Mutating a nanobody against a DUF4087 domain-containing protein

The starting design was a nanobody (VHH) of 121 residues, and its target was a DUF4087 domain-containing protein, or possibly one domain of it. All structures and effects on binding here were computed, and none was measured. Numbering is sequential along each chain rather than by an antibody scheme.

Target: MAQNTAVPSTSRAAPLENRCGWFHNPTPGNATLTDRDGEWVISTQGGASAEGDWPVFTDAQWKKTNGHYGHGCACMKVVVDRSEQRVLRIASATAKPLKACREDRALPRP

Starting design: QVQLVESGGGLVQAGGSLRLSCAASGFTFSDYVAHWYRQAPGKEREWVAAIDSDGDTTHYADSVKGRFTISRDNAKNTVYLQMNSLKPEDTAVYYCNVDGGGGRRLPHHYWGQGTQVTVSA

The nanobody sat with its framework against the target. Its Arg45 and Trp47 made backbone hydrogen bonds to target Ser49 and Gly47, Tyr37 lay against target Ser49, and Glu44 formed a salt bridge with target Arg86. In CDR1, Val33 touched target Tyr69 and His35 touched target Pro28. From CDR3, Asp99, Arg105 and His108 reached target Tyr69, Trp54 and Asp53, respectively. Each mutant was made from and compared with the template, the best design so far, initially this one.

With serine in place of Asp99, the first mutant was predicted to bind more weakly. The aspartate had rested against target Tyr69 and hydrogen-bonded to it, whereas the mutant could not be placed with confidence. Serine, shorter and uncharged, may have been a poor partner for the tyrosine hydroxyl.

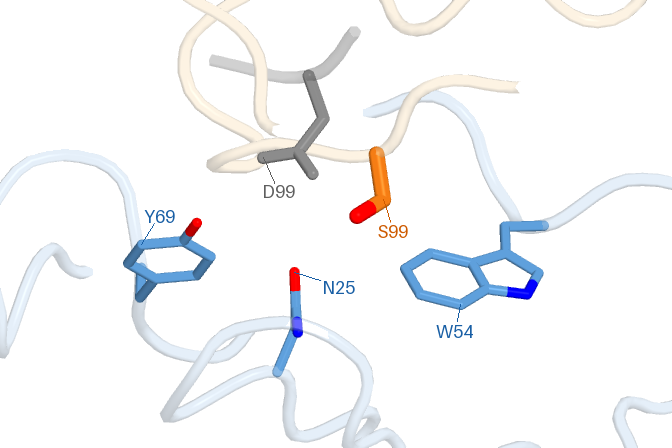
Serine in place of Asp99 near target Asn25, Trp54 and Tyr69, with the old side chain gray, the new one orange and target residues blue. In every panel, a dashed line is a polar contact in that particular model; the text goes by what most predictions agree on, which may be fewer bonds.

Tyrosine in place of Pro107, in CDR3, also gave weaker predicted binding. The proline only grazed target Asp53, yet without it no reliable pose emerged. Proline restricts the backbone, so it may have been shaping the loop.

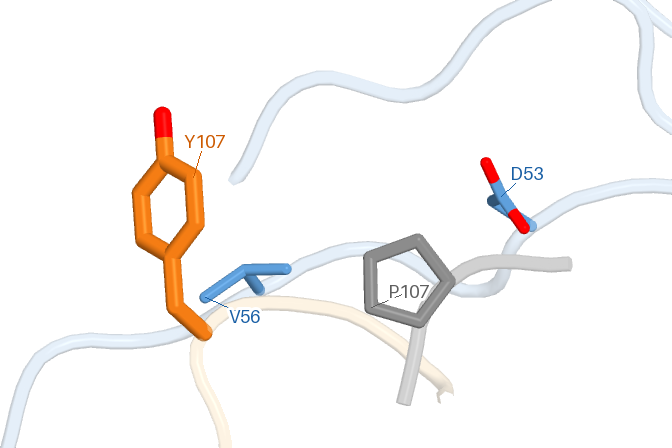
Tyrosine in place of Pro107, laid onto the template's pose, with target Asp53 and Val56.

A mutant with arginine in place of His109, in CDR3, was predicted to bind far more tightly and became the template. Neither residue had a lasting contact with the target, so the contacts did not explain the gain.

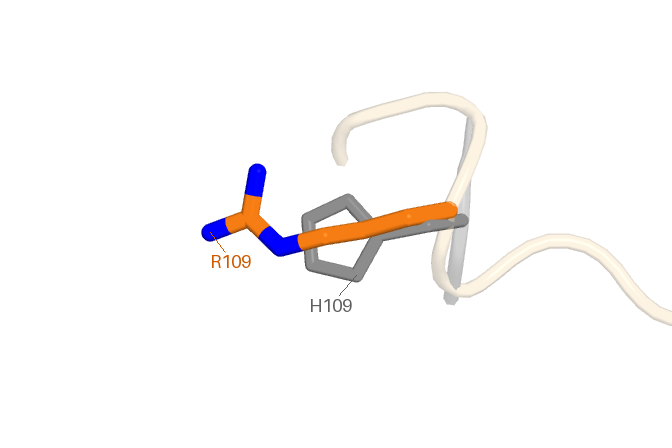
Arginine in place of His109, with no target residue close enough to draw.

Next door, glutamate in place of His108 was predicted to tighten binding, and it was carried forward. The histidine had hydrogen-bonded to target Asp53 through both side chain and backbone. Glutamate kept the backbone bond, settled against target Gly52 and hydrogen-bonded to that glycine's backbone. This new grip may have outweighed the cost of a negative charge near Asp53.

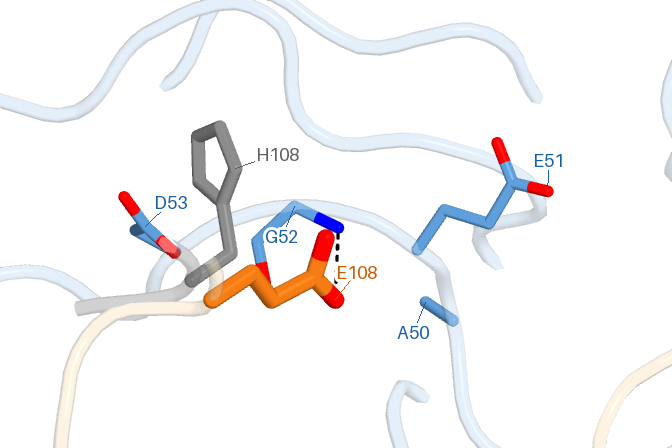
Glutamate in place of His108, with target Ala50, Glu51, Gly52 and Asp53.

Tyrosine in place of Leu106, in CDR3, was predicted to bind far more weakly. The leucine had no steady partner on the target, and the mutant's placement was uncertain, leaving no contacts to account for the loss.

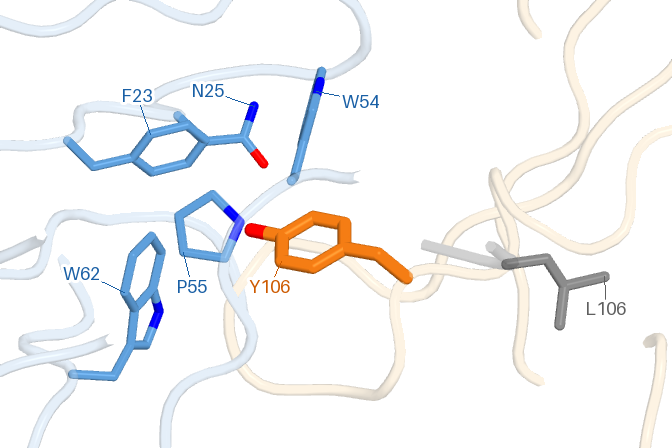
Tyrosine in place of Leu106, laid onto the template's pose, with target Phe23, Asn25, Trp54, Pro55 and Trp62.

For leucine in place of Pro107, the prediction was much weaker binding. As with tyrosine, a residue that scarcely met target Asp53 was replaced and no dependable pose remained, again suggesting a role in loop shape.

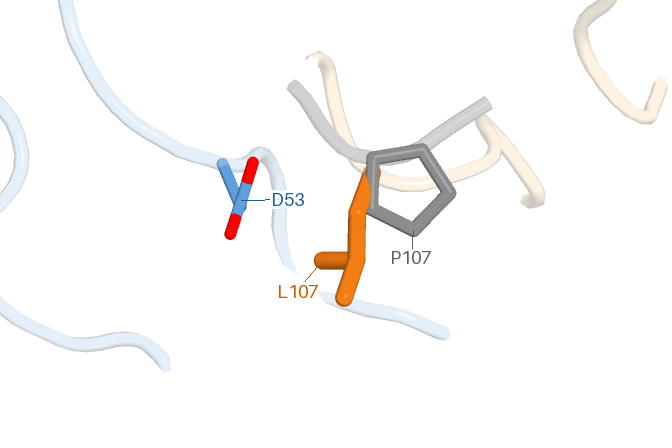
Leucine in place of Pro107, with target Asp53.

Aspartate in place of Glu108 was predicted to weaken binding greatly. It kept the same kinds of contact with target Gly52 and Asp53. Elsewhere, binder Val33 gained target Tyr69, Trp47 traded target Gly46 for Gly29, and His59 traded target Gln45 for Pro28. The shorter side chain may have held its bonds only by pulling the nanobody into a less favorable position, though the contacts did not establish this.

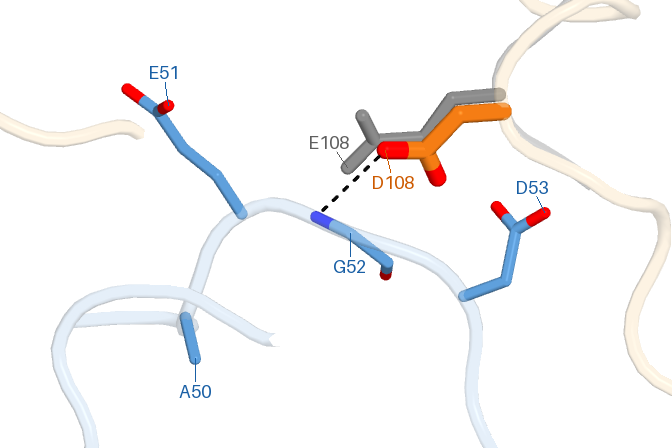
Aspartate in place of Glu108, with target Ala50, Glu51, Gly52 and Asp53.

In CDR2, glutamate in place of Asp52 gave a mutant predicted to bind more tightly, which became the template. The aspartate had hardly reached target Pro28, while the longer glutamate lay against its ring. Binder Val33, Trp47 and His59 gained the same partners as in the Asp108 mutant, so those gains alone were an unlikely explanation. The extra methylene against Pro28 was a more plausible one.

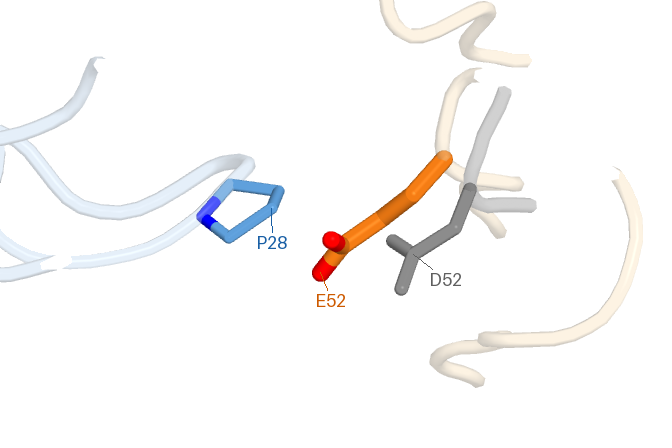
Glutamate in place of Asp52, with target Pro28.

Valine in place of Gly101, in CDR3, was predicted to bind much more weakly. The glycine had skimmed target Asn25, His68 and Tyr69. Valine pressed against His68 and binder Arg104 reached target Val56, but Glu108 lost its contact with target Glu51. A branched side chain may have crowded or stiffened this glycine-rich stretch.

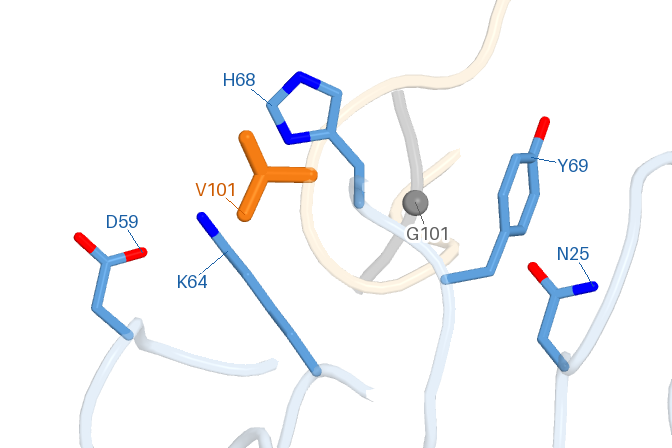
Valine in place of Gly101, with target Asn25, Asp59, Lys64, His68 and Tyr69.

Tyrosine in place of Leu106, now on the Glu52 template, again gave far weaker predicted binding. Neither side chain held the target steadily. Binder Trp47 gained a backbone hydrogen bond to target Gly46 and Arg104 a salt bridge to target Asp59, while Glu52 left target Pro28. The effect was presumably indirect, perhaps through the conformation of CDR3.

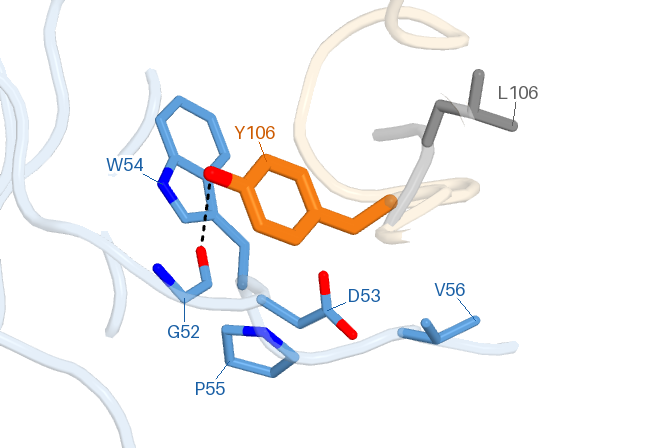
Tyrosine in place of Leu106, with the template laid onto the new pose and target Gly52, Asp53, Trp54, Pro55 and Val56 drawn.

With glycine in place of Pro107, predicted binding was far weaker. The position now brushed target Val56 instead of Asp53, and the pose moved. Binder Gly102 and Gly103 made backbone hydrogen bonds to target His68 and Phe57, and Trp47 traded target Gly29 for Gly46, but Val33 lost target Tyr69 and Glu52 lost target Pro28. Large and small replacements had both fared worse, which pointed to proline's rigidity rather than its size.

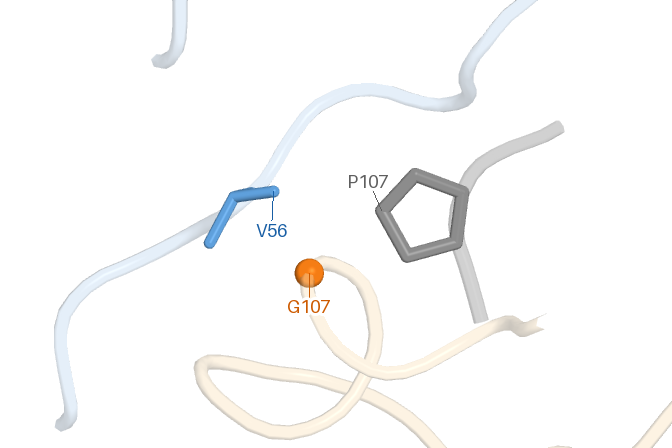
Glycine in place of Pro107, with the template laid onto the new pose and target Val56 drawn.

Glutamine in place of Asp99 was predicted to bind far more weakly. The longer, neutral side chain hydrogen-bonded to target Asn25 instead of Tyr69. Binder Val33 also lost Tyr69, Glu52 lost target Pro28, and Trp47 lost its backbone bond to target Gly47. Changing partners seemed to unsettle the wider interface.

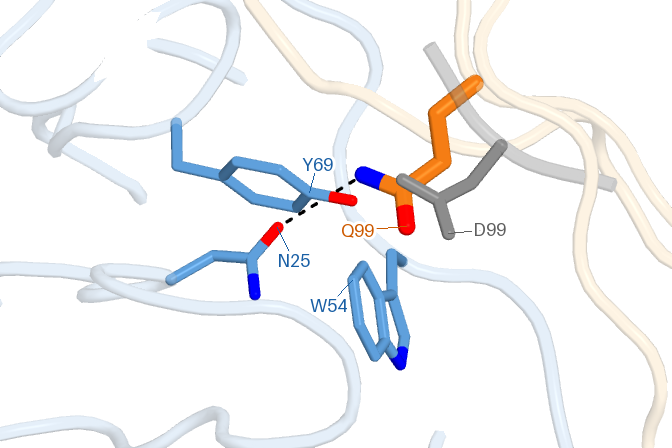
Glutamine in place of Asp99, with target Asn25, Trp54 and Tyr69.

Tyrosine in place of Asp99 likewise brought a large predicted weakening. Its ring lay against target Trp54 and Tyr69, but the hydrogen bond was gone and the nanobody shifted. Binder Val33 and Glu52 came off target Pro28, and Glu108 came off target Glu51. Together with serine and glutamine, this suggested that a short carboxylate suited Tyr69 best.

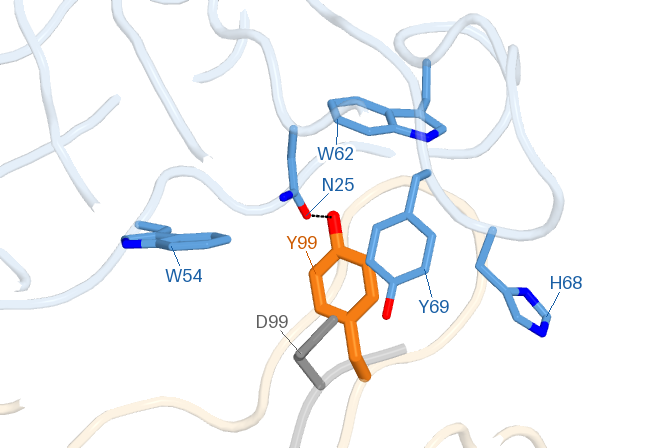
Tyrosine in place of Asp99, with target Asn25, Trp54, Trp62, His68 and Tyr69.

The mutant with leucine in place of Ala50, in CDR2, was predicted to bind more weakly. Alanine had been at the edge of target Pro28, and leucine packed against both Pro28 and Gln45. Binder Gly102 gained a backbone bond to target His68 and Trp47 traded target Gly29 for Gly46, but Glu52 lost Pro28 and Val33 lost target Tyr69. The added bulk apparently displaced its neighbors.

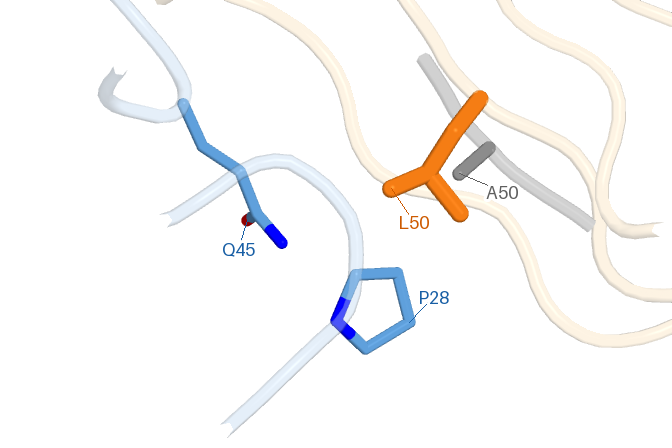
Leucine in place of Ala50, with target Pro28 and Gln45.

Arginine in place of Glu108 was predicted to bind far more weakly. A positive charge might have seemed suited to target Glu51 and Asp53, but arginine formed no salt bridge. It kept only the backbone bond to Asp53, giving up the contacts with Glu51 and Gly52, while binder Arg104 gained a hydrogen bond to target His68. Local fit evidently mattered more than opposite charge.

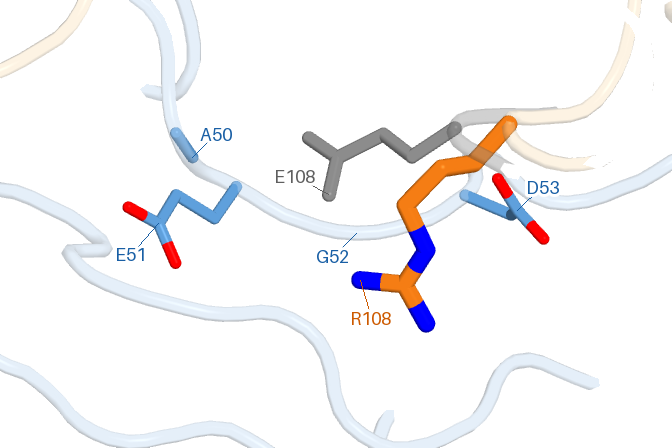
Arginine in place of Glu108, with target Ala50, Glu51, Gly52 and Asp53.

Leucine in place of Val33, in CDR1, gave much weaker predicted binding. Valine had touched both target Pro28 and Tyr69, whereas leucine kept only Pro28. Binder Gln39 gained a hydrogen bond to target Glu51, but Glu108 lost that residue, Glu52 lost Pro28, and Trp47 traded target Gly29 for Gly46. The larger side chain probably fitted less well between the two rings.

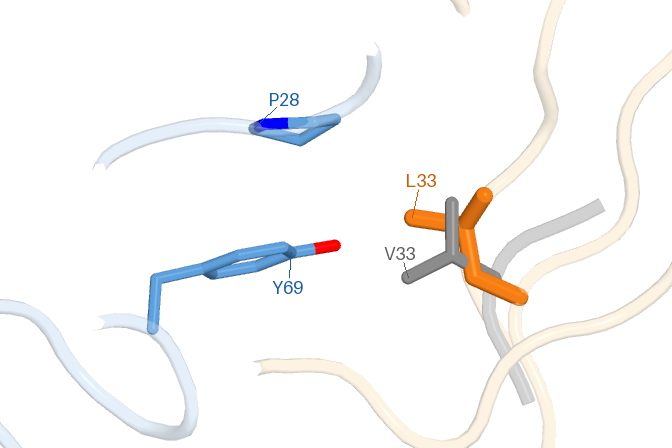
Leucine in place of Val33, with target Pro28 and Tyr69.

The best design carried glutamate in place of Asp52, glutamate in place of His108 and arginine in place of His109. It was predicted to bind far more tightly than the start, with a confidently modelled interface.

Final design: QVQLVESGGGLVQAGGSLRLSCAASGFTFSDYVAHWYRQAPGKEREWVAAIESDGDTTHYADSVKGRFTISRDNAKNTVYLQMNSLKPEDTAVYYCNVDGGGGRRLPERYWGQGTQVTVSA

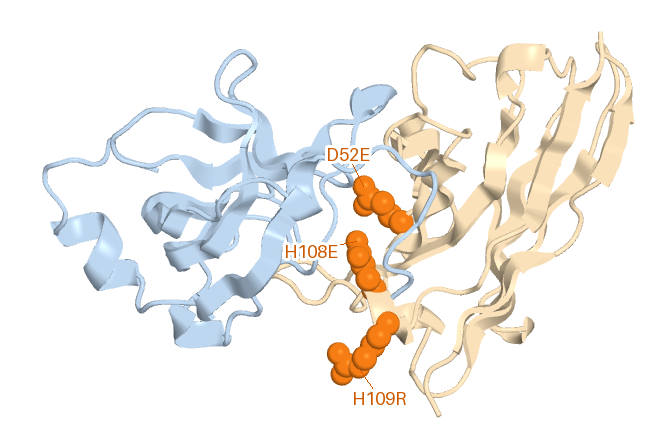
The whole final complex, with the target pale blue, the binder pale orange and side chains that differ from the start as orange spheres.

For this target, the predictions favored a binder that laid its framework along target Gln45 to Ala50, with backbone hydrogen bonds from Arg45 and Trp47, packing from Tyr37, and a salt bridge from Glu44 to target Arg86. These positions were never varied, nor were binder Gly102 and Arg105, which met target Phe57 and Trp54. Around target Pro28, the favored arrangement was compact Val33 and Ala50 beside His35 and His59, with Glu52 long enough to reach the ring. Target Tyr69 was best served by the short carboxylate of Asp99, and the backbone of target Gly52 by the longer one of Glu108. CDR3 did best with flexible Gly101, rigid Pro107, and Leu106 and Arg109, although those last two had no steady contact. The predictions argued against adding bulk at binder positions 33, 50, 101 and 106, replacing Asp99 or Pro107, and shortening or reversing the charge of Glu108. New contacts were a poor trade when they displaced the existing hold on target Pro28 and Tyr69.